Scientist: The site on this redoxin domain-containing protein from Alphaproteobacteria mixes greasy phenylalanines with positively charged arginines. How does a 74-residue minibinder accommodate both?

The target sequence is: MLKPGTKIPELEFPLLAGGSWALQPEANARLRLISFYRGAFCGFCTRFMQQLNDLHTEFAELGIDLAGVSVDSRAVAQAWAKKNQIDKVSVGYGLLRKDVEACGIFASHFSRDGQELYFAEPALWLVKPDGELYLTIQSSVSCGRPDLESLVAGLKLLAVQGFPTRGNA

The starting binder is: GVDIDEVFEAADVGDIEVFIYEYMKVADEEELKFLEEMDDIIDEFIDSGDYEAYKAKVDEARARYEAWKRRREQ

This is the structural model for those sequences.
């Protein structure tokens, strides 16, 4: 699990809208919120991503861009985003196992009757423009996620304070 | 064909979502109907939080599946 106040490892993943998610510290003054989710199969993940999508304007006013990513293929992620009307969050796909491991995110493996699936368990990151991990929340289960309205309220206060680093002792 | 008894067993222990999606990939037309029904039951539970209603619907679906499975295996 990565420590707040440290720089995140190299992380890049393709986006449904085109191009890739990657840090560009010199060109971007905005913070980035990344929701790592289990995949299209996950109902709790879907509800959380819909809530993020609905709160897009609140996050944007705080200078925060929203992304979500799973190990799903492009086709699966695209169908999922369309079906669930997730159109304001930048949806990534094809997250690599090596990147899940390097980011210290919990993962699970389903293996039954010839079916195999690797997937990340839920995690939420807020990353400063220079790559500093400001906030990290991780769960080993699908329902272990923050209340987003409370998170937004708290982030408003932290933004007034200039997002001072915490949790790094 | 798939044996979706494990999906119904997973519904009792909260491990169901990945079973449904993985088994849908290989299900035949009749099996898919049961898996789609289970997916709907889960969506209703996520929206309501009503475990008693969820459990009742799972039990009813399981009974229909078991009856269907017995007929098919003859």

Colleague: Its second helix lies against the target's F41, F110 and F119, while binder residues E6, E17 and D47 form salt bridges with target R112, R38 and R47, respectively. All structures and binding changes here are computed, not measured in a lab. Each variant builds on the best design so far, and only improvements carry forward.

Scientist: Do the binder replacements E6→D and K25→F bring about stronger binding than the start?

Colleague: No, predicted binding weakens greatly. E6 pairs with target R112, and K25 only grazes target Q115. The shorter aspartate may struggle to reach the arginine, but the variant has no reliable placement, and neither replacement can be singled out.

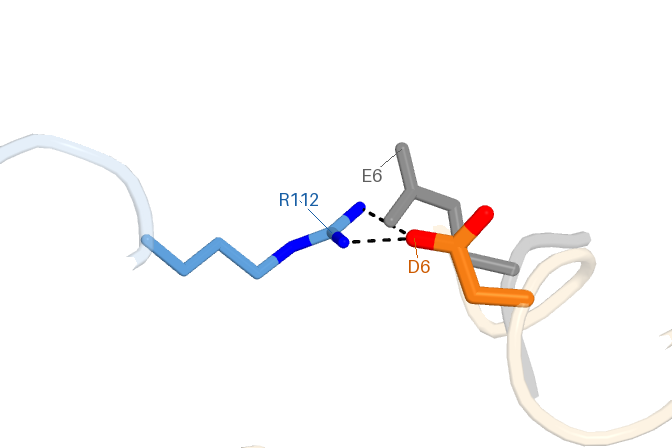
E6→D beside target R112, with the old side chain gray, the new one orange and target residues blue. Here and below, any dashes link polar atoms that lie close in one sampled model; only those that persist from model to model count as bonds in the text.

Scientist: Does D43→L help or hurt?

Colleague: It hurts, in the prediction. Binder D43, on the third helix, has no consistent contact with the target, and with leucine the complex becomes uncertain. The contacts don't explain the loss.

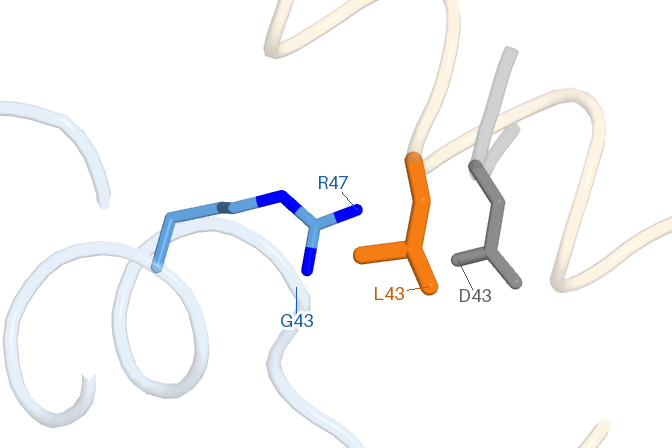
D43→L with target G43 and R47.

Scientist: Would V18→M with I46→F tighten or loosen the grip?

Colleague: Loosen it considerably, as modelled. V18 nestles among target F41, F110 and F119, while I46 rests on target G43, F44 and R47. Larger side chains may not fit these spots, though no dependable arrangement emerges to show whether either clashes.

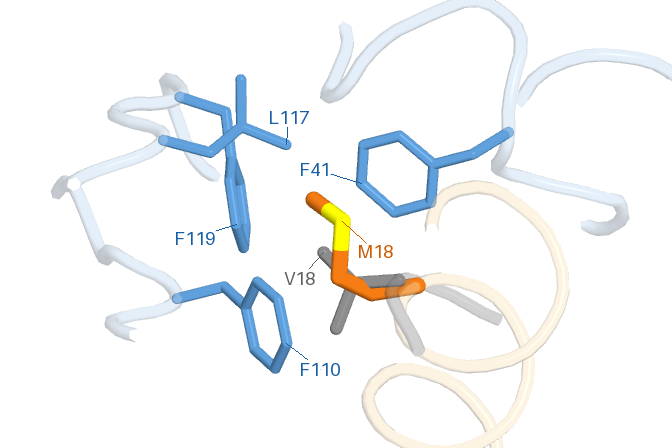
V18→M among target F41, F110, L117 and F119.

Scientist: Say whether I46→T raises binding.

Colleague: It doesn't; predicted binding drops. Threonine still touches target G43 and F44 but loses R47, and a new hydrogen bond from binder E22 to target Q115 doesn't compensate. The smaller, more polar side chain probably covers this patch less well.

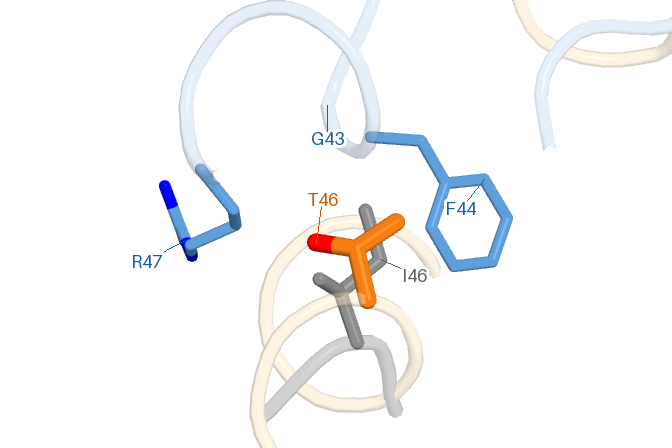
I46→T against target G43, F44 and R47.

Scientist: Describe the change in predicted affinity from E22→L.

Colleague: It rises, making this the best design so far. On the second helix, leucine keeps glutamate's contacts with target F110, Q115 and L117 and adds R112 and E116. A nonpolar side chain plausibly suits the ring and carbon chains of these strands, without the cost of burying a charge.

Elsewhere, the backbone of binder G14 gains a hydrogen bond to target R38, and binder D15 and Y23 settle against target F110 and R112, respectively. Y23 loses its hydrogen bond to target D113, and binder E6 retains only its salt bridge.

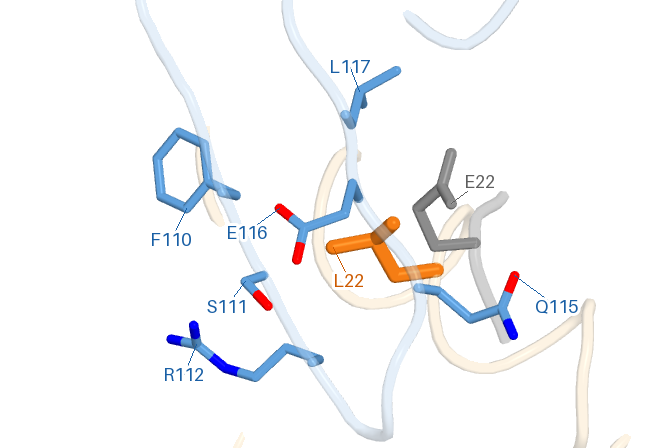
E22→L with target F110, R112, Q115, E116 and L117.

Scientist: Would passing over F19→Y with L22→I mean missing a better binder?

Colleague: No, predicted binding declines. F19 lies against target F110 and R112, whereas tyrosine finds no lasting contact. Isoleucine keeps target R112 and Q115 but loses F110, E116 and L117, and binder G14's hydrogen bond disappears. The added hydroxyl or the altered branching could be responsible.

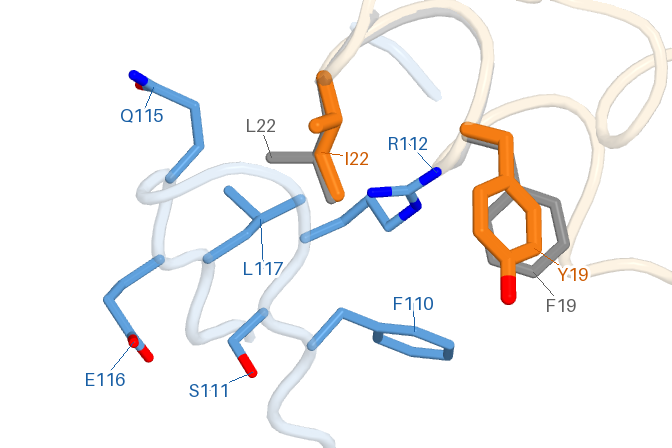
L22→I and F19→Y near target F110, R112, Q115 and L117.

Scientist: Does E6→F give stronger binding than the best design so far?

Colleague: No, computed binding is far weaker. This first-helix position trades its salt bridge with target R112 for packing against it. Binder Y23 gains a hydrogen bond to that arginine, but binder L22 loses target F110 and R112, and binder K25 loses target Q115. The charge pair may hold the arginine where the second helix can use it.

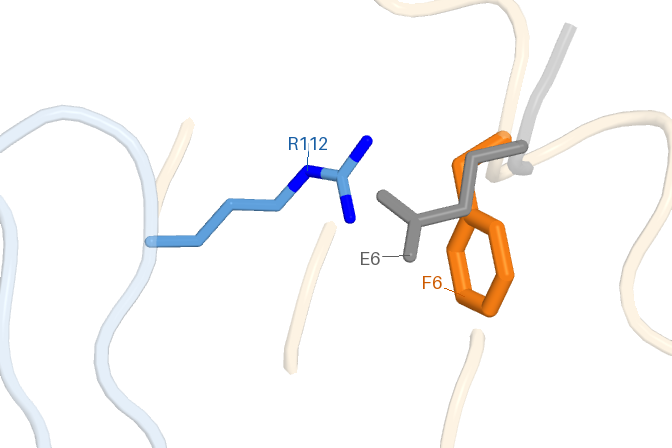
E6→F beside target R112.

Scientist: Does G14→T help or hurt?

Colleague: Neither, by the prediction. Glycine's backbone hydrogen bond to target R38 gives way to threonine's contacts with target F44 and S142. Binder E6 and L22 gain some packing, while binder E17 loses its salt bridge to target R38. Gains and losses seem to cancel, and glycine stays.

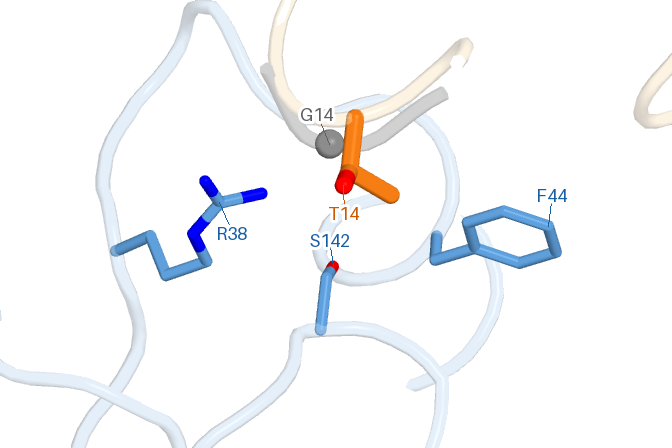
G14→T with target R38, F44 and S142.

Scientist: Would G49→K tighten or loosen the hold on the target?

Colleague: It is predicted to tighten it, so K49 joins L22 in the best design so far. Neither glycine nor lysine at this loop position touches the target consistently. Binder E6 gains packing against target R112, and binder L22 against target S111. The effect may be indirect, but the contacts don't reveal its cause.

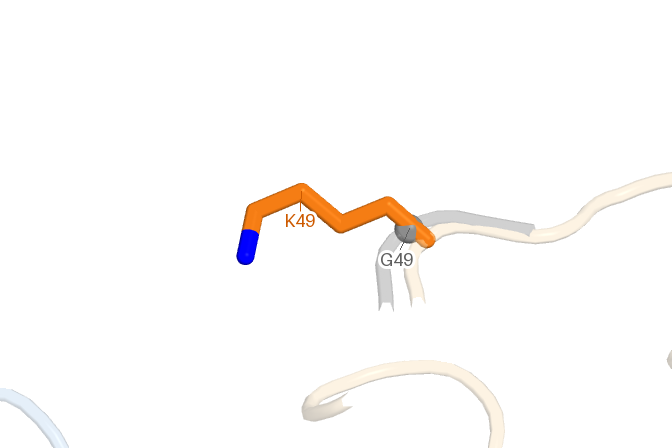
G49→K, with no target residue close enough to be drawn.

Scientist: Say whether E6→F together with L22→S raises binding.

Colleague: It doesn't; it sharply lowers predicted binding. The salt bridge to target R112 goes, and serine retains only target F110 and Q115 from leucine's broad footprint. Binder K25 and V26 leave target Q115, although binder V13 reaches target F44. Since E6→F is damaging alone, serine's share is unclear.

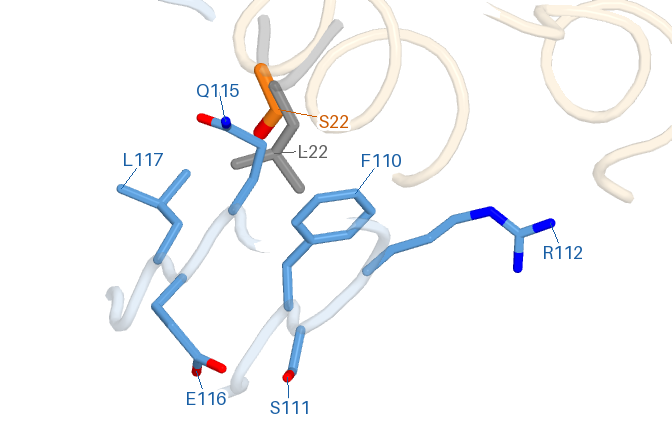
L22→S with target F110, S111, R112, Q115 and L117.

Scientist: How does predicted affinity change with V18→I?

Colleague: It falls. Isoleucine touches target F41, F110 and F119 just as valine does, but binder E17 loses its salt bridge to target R38. That bridge also disappears with G14→T at no net cost, so it may not be the whole explanation. Perhaps this aromatic cluster has little room for an extra carbon.

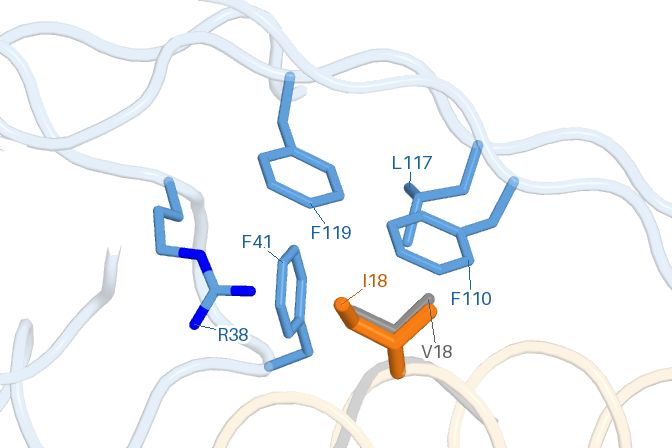
V18→I with target R38, F41, F110 and F119.

Scientist: If I drop D43→P from the panel, do I miss a better binder?

Colleague: No, expected binding declines steeply. Binder D43 now just brushes target R47, and the proline variant cannot be placed with confidence. Proline lacks the backbone NH that a helix uses for hydrogen bonding, so it probably disturbs the third helix.

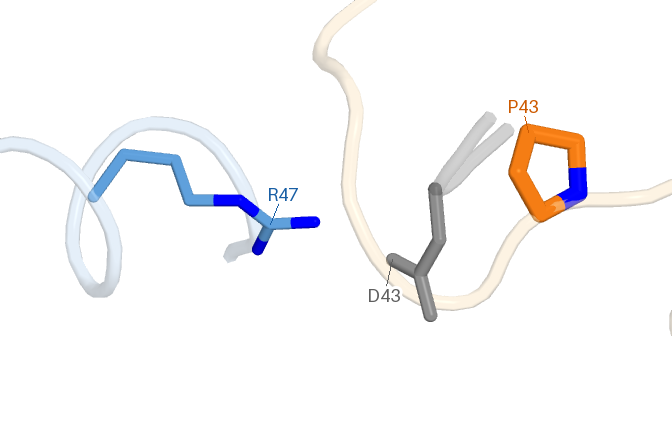
D43→P near target R47, with the variant laid onto the earlier design's pose.

Scientist: Does L22→K bring about stronger binding?

Colleague: No, modelled binding weakens drastically, and no trustworthy complex remains. Leucine spans target F110 to R112 and Q115 to L117. Lysine would put a positive charge beside that arginine and on a partly greasy surface, both likely unfavorable.

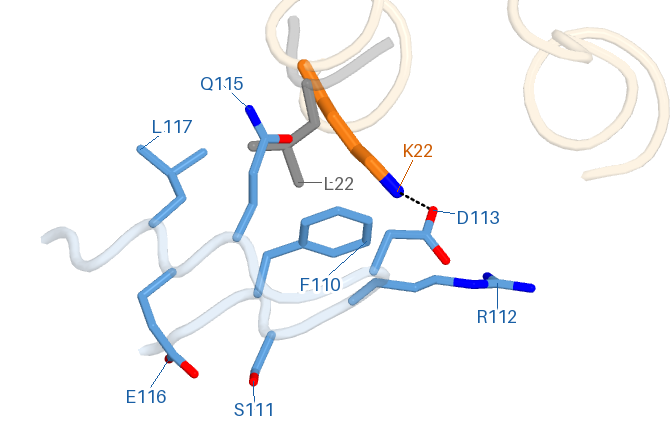
L22→K near target F110, R112, D113, Q115 and L117.

Scientist: Does E17→Q help or hurt?

Colleague: It hurts predicted binding. Glutamine preserves the contact with target C42 and the hydrogen bond to target G43's backbone, but cannot form the salt bridge with target R38. Binder G14 also loses that arginine, and binder E6 loses packing, despite new contacts from binder V2 to target D113 and binder V13 to target F44. Negative charge seems useful here.

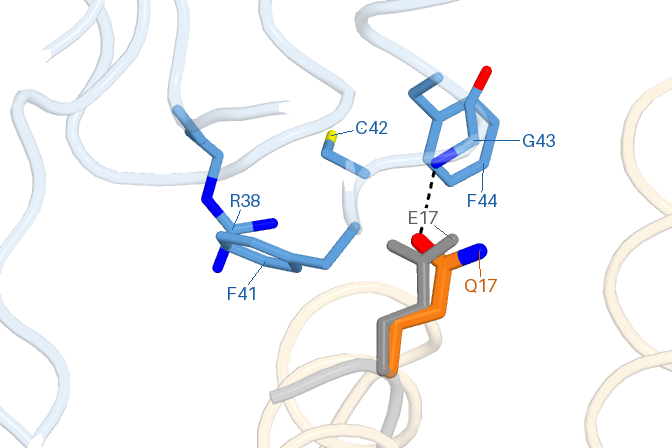
E17→Q with target R38, C42 and G43.

Scientist: Would F19→V with I46→K tighten or loosen the grip?

Colleague: Loosen it greatly, the prediction says. Valine keeps target F110 but loses R112. Lysine touches target G43, F44 and R47 as isoleucine does, but brings like charge to the arginine. Binder E17's salt bridge and binder L22's contact with target L117 also vanish. Lost reach, repulsion or both could be at work.

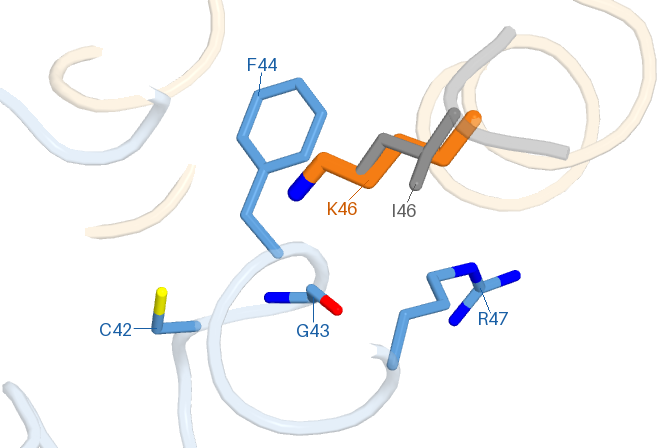
I46→K against target C42, G43, F44 and R47.

Scientist: Say whether E17→W with L22→A raises binding.

Colleague: It doesn't; computed binding is much lower, with no clear way for the binder to sit. Tryptophan removes the charge facing target R38, and alanine removes most of the side chain covering the target strands. Either could account for it.

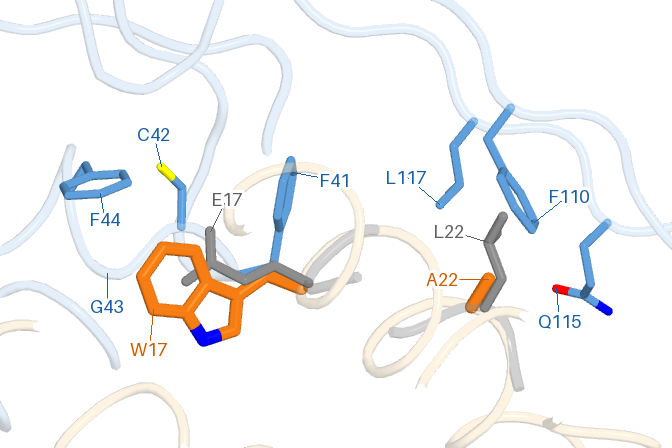
L22→A and E17→W with target F41, C42, G43, F110, Q115 and L117.

Scientist: Describe what E17→Y does to predicted affinity.

Colleague: It falls. Tyrosine lies along target F41 through F44, and binder V13 also reaches F44. However, the salt bridge to target R38 and the hydrogen bond to target G43 are gone, and binder L22 leaves target S111. Broader packing apparently doesn't repay the lost polar interactions.

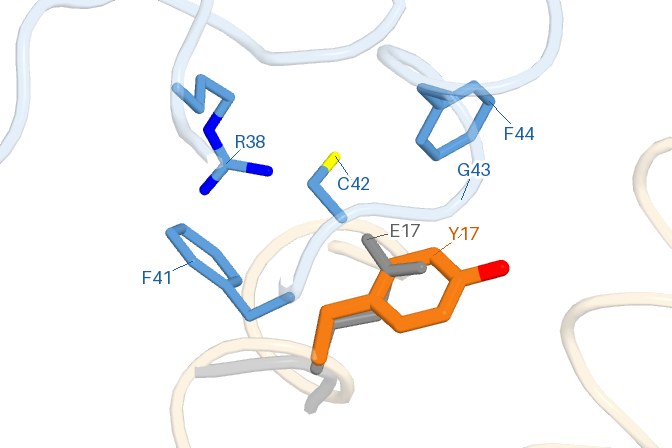
E17→Y with target R38, F41, C42, G43 and F44.

Scientist: Would leaving out F19→I with D43→L mean missing a better binder?

Colleague: Yes, it is predicted to bind better, and both replacements carry forward. Isoleucine keeps phenylalanine's contacts with target F110 and R112, while leucine rests against target R47, which aspartate only skims. Binder V13 gains target F44, and binder L22 loses target L117. Leucine may suit the arginine's carbon chain, but D43→L alone hurts the starting design, so its effect may depend on its surroundings. Neither replacement can take sole credit.

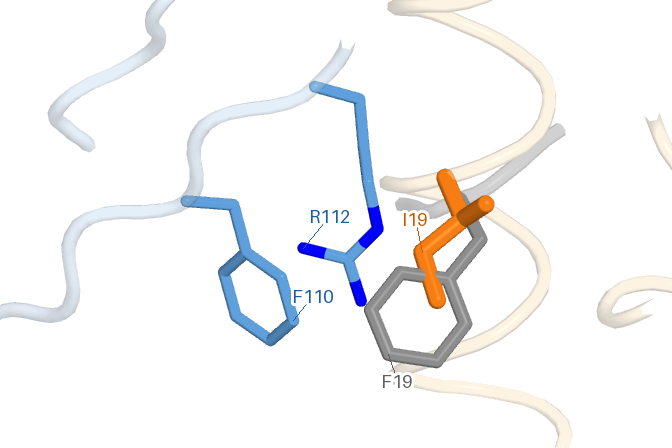
F19→I beside target F110 and R112.

Scientist: Which design comes out best overall?

Colleague: The one carrying F19→I, E22→L, D43→L and G49→K. It is predicted to bind far better than the start, with a confidently modelled interface.

Its sequence is: GVDIDEVFEAADVGDIEVIIYLYMKVADEEELKFLEEMDDIILEFIDSKDYEAYKAKVDEARARYEAWKRRREQ

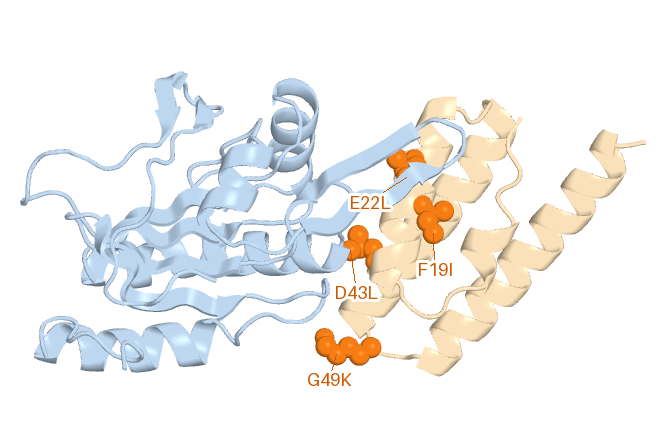
The whole final complex, with the target pale blue, the binder pale orange and side chains that differ from the start as orange spheres.

Scientist: So what does this target want from a binder?

Colleague: The predictions favor a second helix with closely fitted aliphatic side chains: V18 among target F41, F110 and F119, and L22 across the strands bearing target F110 and Q115. On the binder's third helix, they favor nonpolar I46 over target G43 and F44. Binder I19 and L43 are favored as a pair, and K49 helps without steady contact.

Around that core, they favor glutamate at binder position 6, paired with target R112, and at 17, hydrogen bonded to target G43's backbone, although its bridge to target R38 is absent from the final model. Binder D47 pairs with target R47, but no variant tests it.

They disfavor removing either glutamate's charge, enlarging binder position 18, putting a charge at 22, threonine at 46 or proline at 43. Nonpolar packing is rewarded where its shape fits, but not where an aromatic ring displaces one of those glutamates.